Design review of a minibinder against a Saccharibacillus M15 family metallopeptidase

The target is an M15 family metallopeptidase from Saccharibacillus, and the sequence used may be one domain of the protein. The starting site centres on a leucine-rich helix near its N terminus, preceded by a stretch rich in proline and basic residues.

Target sequence: MPPANPPTPPPKPPSPVRPRPAKRRRKSGWRGWLTLALLLCLLAAGWKALSYFGYVPEVPGVERSESGGRIIALHPEIREKSERLIRLAADRGIDVVITSDFRGIDEQDELFRQGRDKPGNIVTNARGGQSYHNFGLAIDFALRDGSGRIVWDMELDRSGNGRSDWMEVVELAKEMGFEWGGDWSNFRDYPHLQLTFGYTLRQLQNGRYPPGSAVESPEPAPNAGSSN

Starting binder, 79 residues: SMAAYLEALERLYELAMAEYQERRRRFAEEGDDDEEEEAELEEMYRLLEIAKAMLQRHIQVYAAYLRRHGEPVPEFMQQ

Predicted structure:
């Protein structure tokens, strides 16, 4: 039972002995190009129809489960661990600042546009719904230096022990179960810490959230970093 | 219906591929070394592969929708 058959393109036939030029070159048939053009146009229209009628899941979560709500804040377990991270770092003389946690879909899309449609450096390759920040499962951190400025300085050593303060924070975070963006094989994100509970972005985009996720409710709960 | 539309697109893809294969067959039978015709055939094939990938994606998306809503998935969409 063979699969459906578009062949690989055949190899070029061997060049024959070159005859005298034919009286005229064979003209391409328009039929094949017209059929192909019609097909491509209808595929484009079909995609727009799929999107317009809601068959394509919107970026993320809400369409799949209208009764389930959407993520509106950082996961409470991650908030607790980030507070502990700050305390443990402080015990080592390291002043940690959480510079970002929950980031809504629209905010993520705006960040994606930086350095593309808008001025600035490119800081993410993730569109809205393509970041664990959009599901309350990631935080970004920085350090505070001796003058109180927030710095992204991976060589800072305020504790004076000859080790990077940044990397000591990463060690503490990993002991708590965080994954670090600095370990990624490409497009490393050194401020980024995430705890996914084993959920993939695809699962999250389909409205499958870890237990305890901060989902929208009929009466909004007060919380830090409340979303849209 | 979207299923009927996608089935029609699959038939149209099959037609476009068949028209390409007939032009390719005639080109090979004539033993012609017309580089312009060969380049056109290669471009047509490239676009057919793109169209196949697009169609497969359309089918995947709509089949997933049907499964999420407990609706039967037509046979042509199950490959």
């Amino acid at each position: 039972m063979p699969p459906a058959n578009p062949p690989t393109p055949p190899p070029k036939p061997p060049s024959p002995v070159r005859p005298r030029p034919a009286k005229r070159r064979r003209k391409s048939g328009w039929r094949g190009w017209l059929t192909l053009a019609l097909l491509l146009c209808l595929l484009a229209a079909g995609w727009k129809a799929l999107s317009y009628f809601g068959y394509v899941p919107e970026v993320p979560g809400v369409e799949r489960s209208e009764s389930g709500g959407r993520i509106i804040a950082l996961h409470p377990e991650i908030r607790e661990k980030s507070e502990r991270l700050i305390r443990l770092a402080a015990d080592r003389g390291i002043d940690v600042v959480i510079t970002s946690d929950f980031r809504g879909i629209d905010e993520q899309d705006e960040l994606f546009r930086q350095g593309r449609d808008k001025p600035g450096n490119i800081v993410t390759n993730a569109r809205g719904g393509q970041s664990y920040h959009n599901f309350g499962l990631a935080i970004d951190f920085a350090l505070r230096d001796g003058s109180g400025r927030i710095v992204w300085d991976m060589e800072l050593d305020r504790s004076g022990n000859g080790r990077s303060d940044w990397m000591e924070v990463v060690e503490l975070a990993k002991e708590m179960g965080f994954e670090w963006g600095g370990d990624w094989s490409n497009f490393r994100d050194y401020p980024h810490l995430q705890l996914t509970f084993g959920y993939t972005l695809r699962q999250l985009q389909n409205g499958r959230y870890p237990p305890g996720s901060a989902v929208e409710s009929p009466e909004p709960a007060p919380n830090a970093g409340s979303s849209n | 219906s979207m299923a009927a539309y996608l089935e029609a697109l699959e038939r149209l893809y099959e037609l476009a591929m068949a028209e390409y294969q007939e032009r390719r067959r005639r080109f090979a039978e004539e033993g012609d070394d017309d580089e312009e015709e060969e380049a056109e055939l290669e471009e047509m094939y490239r676009l057919l592969e793109i169209a196949k990938a697009m169609l497969q994606r359309h089918i995947q998306v709509y089949a997933a929708y049907l499964r999420r809503h407990g609706e039967p998935v037509p046979e042509f969409m199950q490959q």

All structures and binding effects described here are computed predictions, not laboratory measurements.

The binder starts with two helices laid against the target helix. Binder Leu9, Leu12, Leu47 and Leu55 meet its leucines, while binder His58, Val61 and Tyr62 cover the patch formed by target Trp47, Leu50 and Tyr55. Mutations always refer to the binder, and each trial is made from, and compared with, the best design so far.

Trial 1, Arg23→Trp/Arg24→Tyr/Arg26→Glu, is predicted to improve binding. In the binder's first helix, Arg23 gives up a hydrogen bond to the backbone of target Gly29, and the tryptophan lies against target Ser28, Gly29 and Trp33. Binder Glu26 gains a hydrogen bond to target Ser28, while Tyr24 has no stable partner in the shifted pose. Removing arginines beside a basic stretch may help, though no mutation is isolated. All three are carried forward.

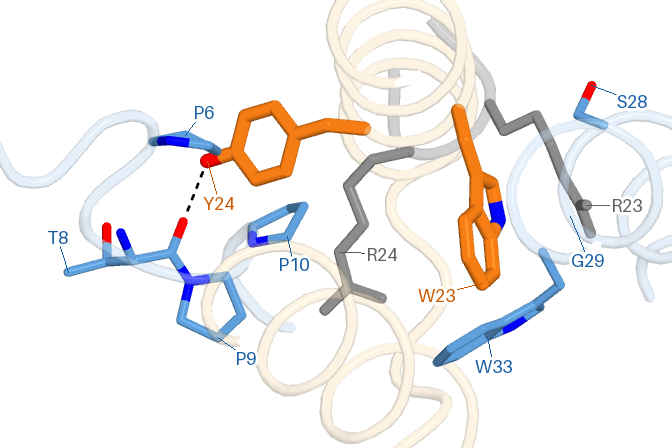
Arg23→Trp and Arg24→Tyr near target Ser28, Gly29 and Trp33, with old side chains in gray, new ones in orange and target residues in blue. Throughout, dashed lines are the polar contacts of just the one model drawn; the text follows the consensus of the predictions, so the two can differ.

In trial 2, Val61→Lys, predicted binding is reduced. The valine, in the binder's second helix, sits against target Trp47, Tyr55 and Pro57, whereas the lysine only grazes Tyr55. A flexible, charged side chain seems a poor substitute on this ring-lined surface, and valine stays.

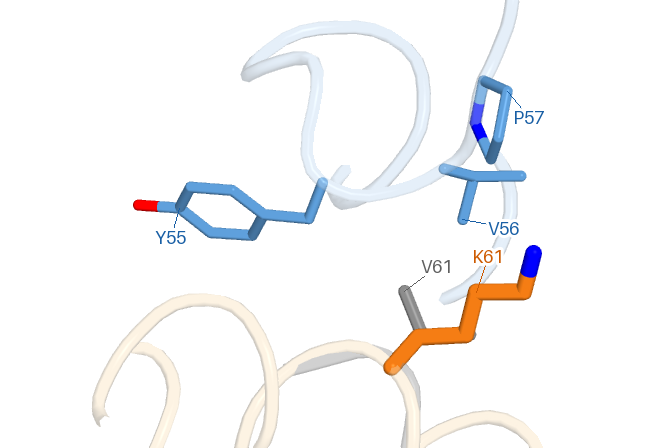
Val61→Lys beside target Tyr55, Val56 and Pro57, with the old binder overlaid on the new pose.

Trial 3 makes Glu26→Asp/Phe27→His/Glu37→Gln and is predicted to be neutral. Binder position 26 loses its hydrogen bond to target Ser28, and position 37 its salt bridge to target Arg25; both replacements merely brush target Lys27. Neither side chain at binder position 27 holds a contact. The lost polar links appear dispensable in this pose, and the mutations are not kept.

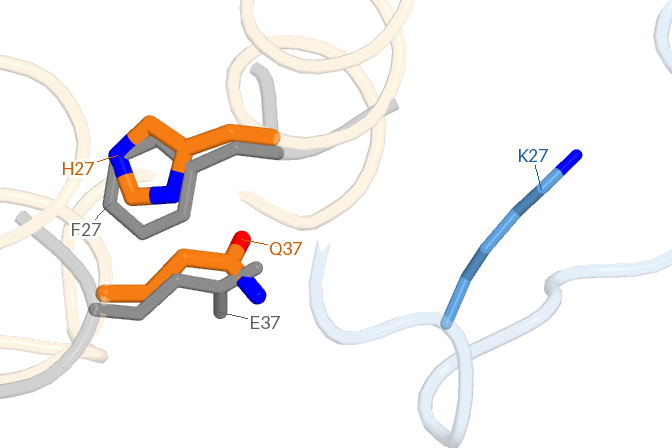
Glu37→Gln and Phe27→His with target Lys27, the old binder superimposed on the new pose.

With Glu40→Leu/Tyr45→Gln/Val61→Arg, trial 4 comes out far behind in the prediction. Binder Leu40 touches target Trp33 but cannot form the glutamate's hydrogen bond to it, and position 45 has no lasting contact either way. Binder Arg61 lies on target Trp47 and Tyr55 and hydrogen-bonds to Ser51 and Tyr55, but leaves Pro57. These new bonds do not rescue the design. A charge at 61 is again suspect, although the lost bond at 40 may contribute.

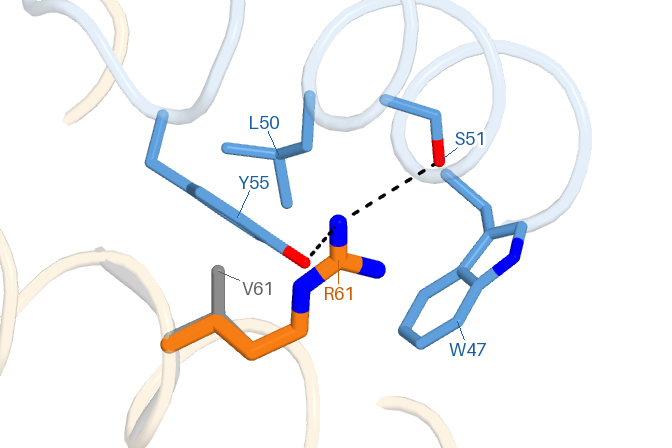
Val61→Arg among target Trp47, Leu50, Ser51 and Tyr55, with the old binder overlaid on the new pose.

Trial 5, Tyr20→Pro/Glu22→Gln/His58→Leu, is predicted to be deleterious. Binder Leu58 keeps the histidine's packing but not its hydrogen bonds to the backbone of target Leu43 and Trp47. Binder positions 20 and 22 have no stable contacts, yet nearby hydrogen bonds to target Thr35 and Ser28 disappear. Proline may be distorting the first helix, since it lacks the amide hydrogen that a helix relies on. The set is dropped.

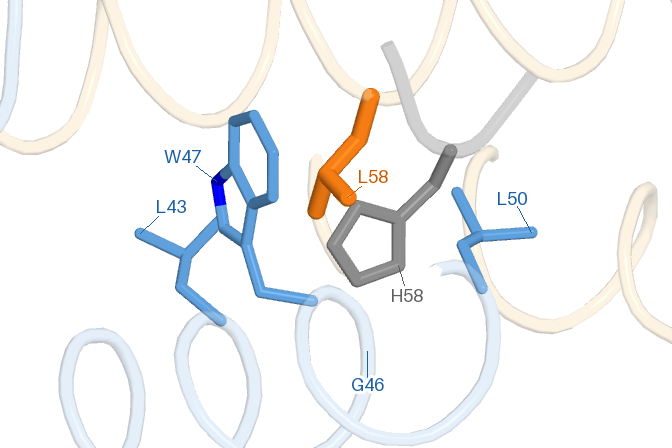
His58→Leu with target Leu43, Gly46, Trp47 and Leu50.

Glu19→Gln, in trial 6, leaves predicted binding essentially unchanged. The amide preserves the hydrogen bond to target Thr35 and the packing against Arg31, and also meets Gly32. The salt bridge to target Arg31 goes, which suggests that charge is not essential here. Glutamate remains in the best design so far.

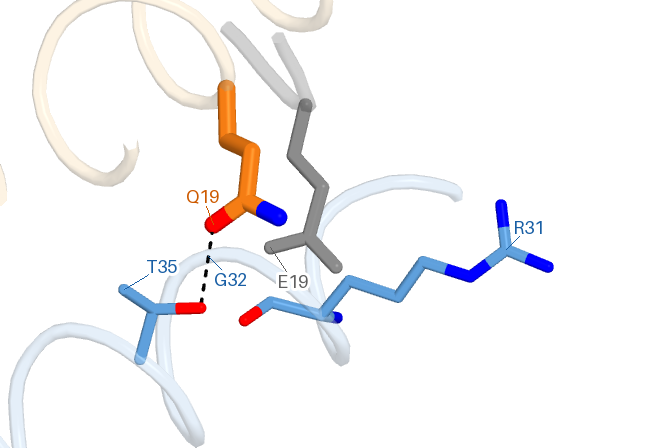
Glu19→Gln beside target Arg31, Gly32 and Thr35.

Trial 7 tests His58→Met, which is neutral in the prediction. Methionine rests against target Gly46, Trp47 and Leu50, without the histidine's backbone hydrogen bonds or its contact with Leu43. Nonpolar packing therefore seems sufficient, which makes proline a likelier culprit in trial 5, though leucine is not tested alone. The mutation is not adopted here.

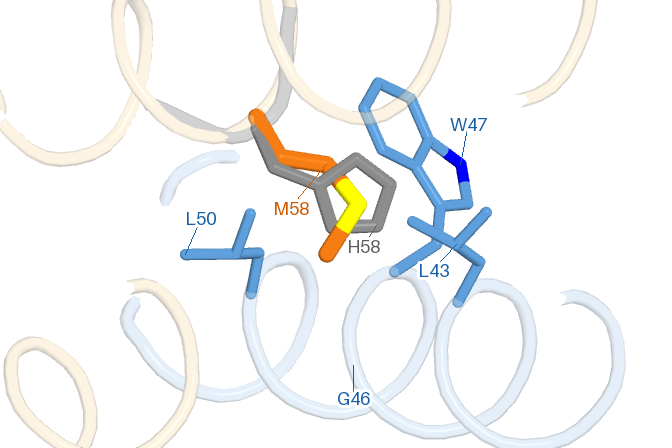
His58→Met with target Leu43, Gly46, Trp47 and Leu50, the old binder superimposed on the new pose.

Trial 8 combines Glu43→Leu/Tyr45→Gly/His58→Met, and predicted binding is improved. Binder Leu43 offers target Trp33 a nonpolar neighbour in place of an acid, and Met58 covers target Leu43, Gly46, Trp47 and Leu50. The pose shifts and takes in another surface: binder Tyr20 packs against target Trp152 and hydrogen-bonds to its backbone, and binder Glu10 reaches target Phe187. Binder Gly45 just skims Trp152, where the tyrosine had no stable contact. Removing that ring may make room for the approach, but the credit cannot be divided. All three mutations are kept.

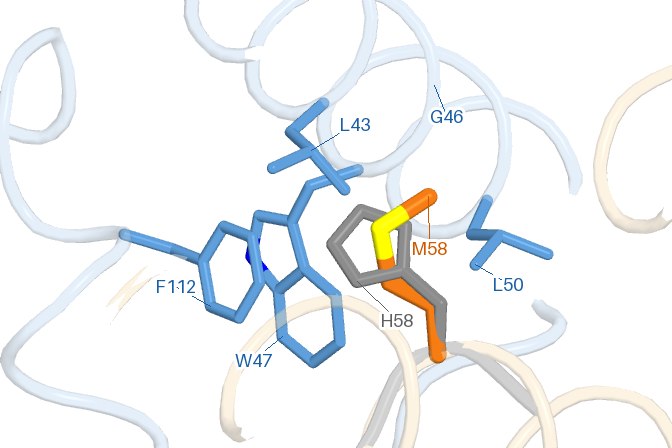
His58→Met among target Leu43, Trp47, Leu50 and Phe112, with the old binder overlaid on the new pose.

In trial 9, Glu49→Trp/Arg57→His/Tyr65→Trp is predicted to impair binding. Binder Glu49 hydrogen-bonds to target Thr99 and Trp152, whereas Trp49 finds no steady partner. Binder His57 still meets target Trp47 but lacks the arginine's salt bridge to Asp109, and either ring at 65 rests on target Tyr55. The contacts of binder Tyr20 and Glu10 also vanish, so release of the newly engaged surface is a plausible cause. The set is discarded.

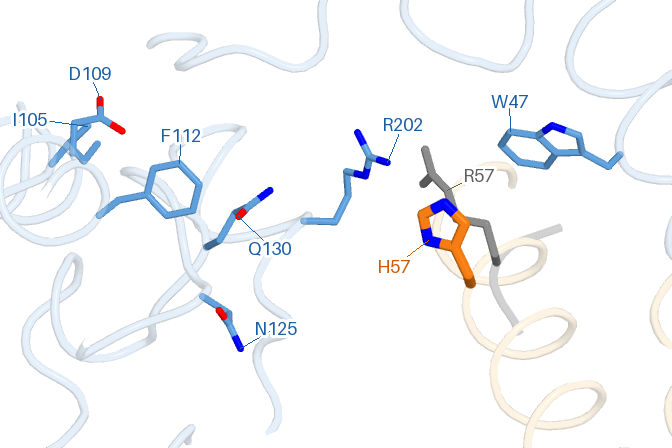
Arg57→His with target Trp47, Asp109, Phe112 and Gln130.

Trial 10, Phe27→Trp, makes the design less likely to bind, by the model. The phenylalanine lies against target Arg149, while the larger indole makes only glancing contact with Arg149 and Asp145. Packing elsewhere on target Asp145, Ile150 and Trp152 is lost, despite gains at Phe187 and Arg31. The bigger ring probably fits less well, and phenylalanine is retained.

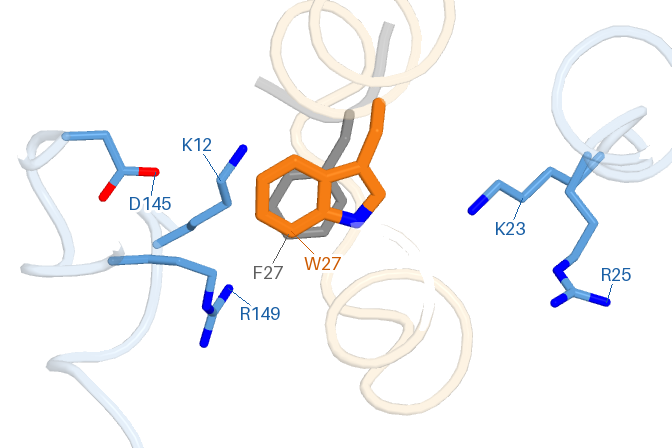
Phe27→Trp near target Arg25, Asp145 and Arg149.

Trial 11 introduces Ala16→Asn/Gln21→Lys/Glu49→Thr and comes out behind in the prediction. Binder Asn16 keeps the alanine's contact with target Thr35 and adds hydrogen bonds to the backbone of Gly32 and Leu36. However, binder positions 21 and 49 both lose their hydrogen bonds to target Trp152, and Tyr20 lets go of it too. As in trial 9, losing that tryptophan may be the main cost. None of the three is kept.

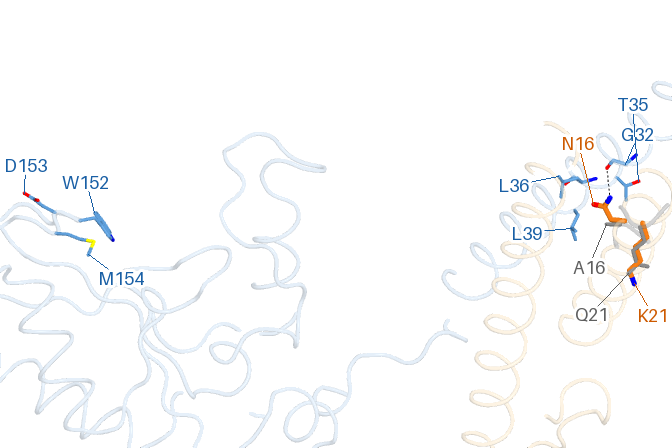
Ala16→Asn and Gln21→Lys with target Gly32, Thr35, Leu36 and Trp152.

For Glu10→Asp, in trial 12, predicted binding is reduced. Both acids touch target Phe187, so the local contacts do not explain the result. A hydrogen bond from the backbone of binder Glu75 to target Asn186 is lost, and aspartate's weaker preference for helices may also matter. The mutation is set aside.

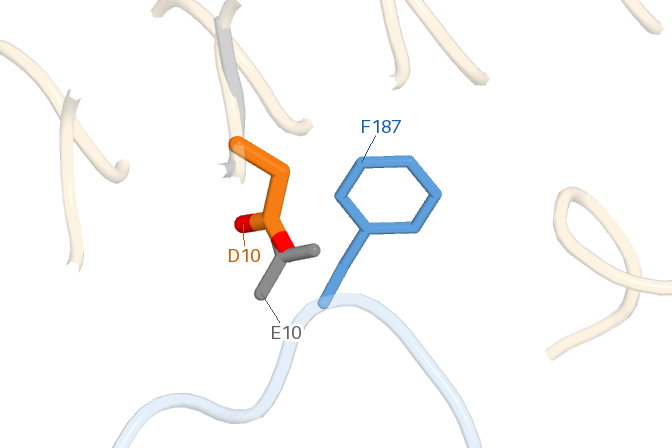
Glu10→Asp beside target Phe187.

Trial 13, Glu10→Met/Glu19→Gln/Gln60→Ser, is predicted to be beneficial. Binder Met10 keeps the contact with target Phe187, and binder Tyr13 joins it there. Binder Gln19 holds the same partners as the glutamate, while Ser60 hydrogen-bonds to target Gln130, whose backbone the glutamine bound. Contacts with target Thr99 and Phe112 lapse. Methionine should suit an aromatic ring better than an acid does, but its effect is not separated from the others. All three go forward.

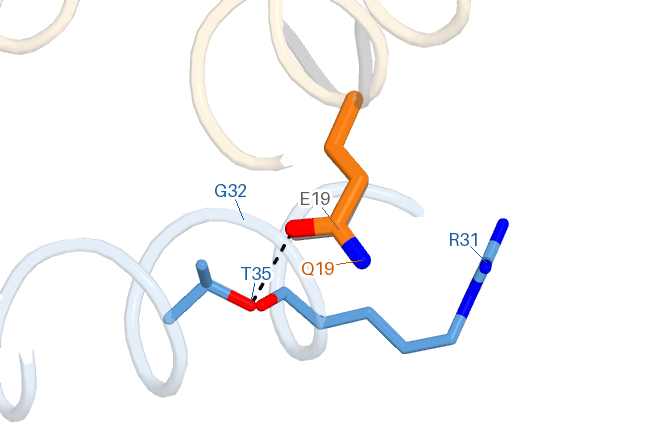
Glu19→Gln with target Arg31, Gly32 and Thr35.

With Glu49→Gln, trial 14 comes out ahead in the prediction. The glutamate hydrogen-bonds to target Trp152 but sits close to the like charge of target Asp140. Glutamine gives up that bond and still packs against the tryptophan, unlike the earlier Trp49 and Thr49. The likely benefit is relief of repulsion with packing preserved. Elsewhere, binder Met54 regains target Phe112 and binder Gln79 pairs backbones with target Ser185, while binder Ser60 loses its hydrogen bond. The mutation is kept.

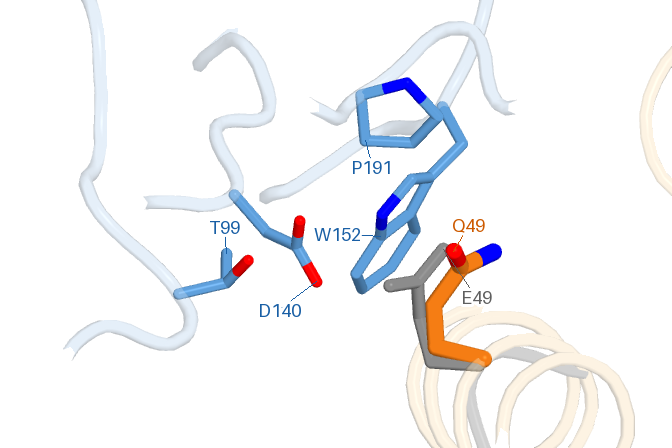
Glu49→Gln among target Thr99, Asp140, Trp152 and Pro191.

Trial 15, Phe27→Arg/Gly45→Leu/Arg57→Lys, is predicted to impair binding severely. Binder Arg27 loses the phenylalanine's contact with target Arg149, perhaps through repulsion, and Leu45 adds bulk without finding a partner. Binder Lys57 rests on target Trp47, abandoning the arginine's salt bridge to Asp109 and its contacts with Phe112 and Thr124. The pose moves, breaking hydrogen bonds to target Trp152 and Asp145. Any of the three could be responsible, and all are dropped.

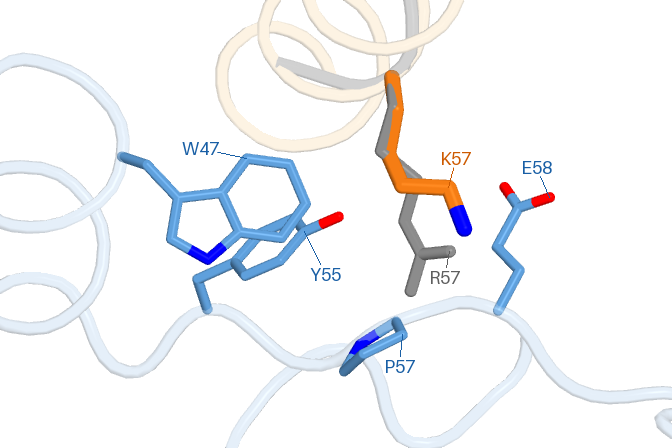
Arg57→Lys near target Trp47, Tyr55 and Pro57, with the old binder overlaid on the new pose.

In trial 16, Trp23→Leu/Tyr24→Trp/Glu30→Trp, predicted binding is greatly reduced. Binder Leu23 reaches target Gly29 but no longer Trp33. Binder Tyr24 by now hydrogen-bonds to target Asp145 and lies against Val151 and Asp153, and its replacement keeps none of this. Binder Trp30 finds target Pro21 and Arg25, where the glutamate had no partner, but that apparently cannot offset these losses and the broken bonds to the backbone of target Trp152. The set is not adopted.

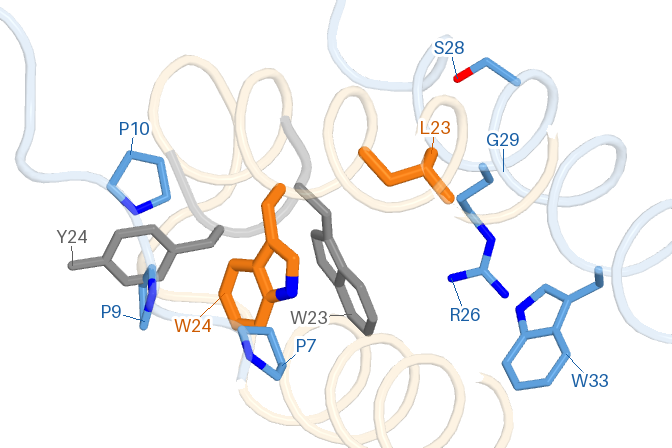
Tyr24→Trp and Trp23→Leu with target Arg26, Ser28, Gly29 and Trp33.

The best design overall is that of trial 14, which comes out far ahead of the start in the prediction. It carries Glu10→Met/Glu19→Gln/Arg23→Trp/Arg24→Tyr/Arg26→Glu/Glu43→Leu/Tyr45→Gly/Glu49→Gln/His58→Met/Gln60→Ser, and its interface is modelled with confidence.

Final binder: SMAAYLEALMRLYELAMAQYQEWYREFAEEGDDDEEEEAELELMGRLLQIAKAMLQRMISVYAAYLRRHGEPVPEFMQQ

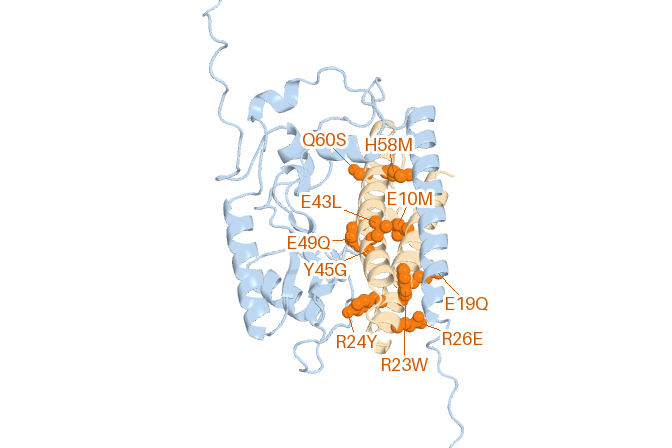
The whole final complex, with the target in pale blue, the binder in pale orange and side chains that differ from the start as orange spheres.

The predictions favor a binder that covers the target's leucine-rich helix with a nonpolar face. At one end, binder Trp23 and Leu43 meet target Trp33, with Glu40 supplying a hydrogen bond. At the other, target Trp47 and Leu50 accept methionine or histidine at binder position 58, next to a compact hydrophobic residue at 61. Between them, either glutamate or glutamine at binder position 19 serves target Thr35.

They also favor holding a second surface around target Trp152 and Phe187. Binder Tyr20 and Gln21 bond to the tryptophan's backbone, an uncharged Gln49 packs against it, and glycine at 45 may leave it room. Binder Met10 and Tyr13 cover target Phe187, while binder Tyr24, Phe27 and Arg57 pair with target Asp145, Arg149 and Asp109, respectively.

Single mutations argue, in the model, against lysine at binder position 61, tryptophan at 27, aspartate at 10 and an acid at 49. Combined mutations caution, less directly, against proline in the first helix, added bulk at 24 or 45, and replacing Arg57. Once the binder reaches target Trp152, every design that loses the bonds to its backbone falls behind in the prediction, even when it gains contacts elsewhere.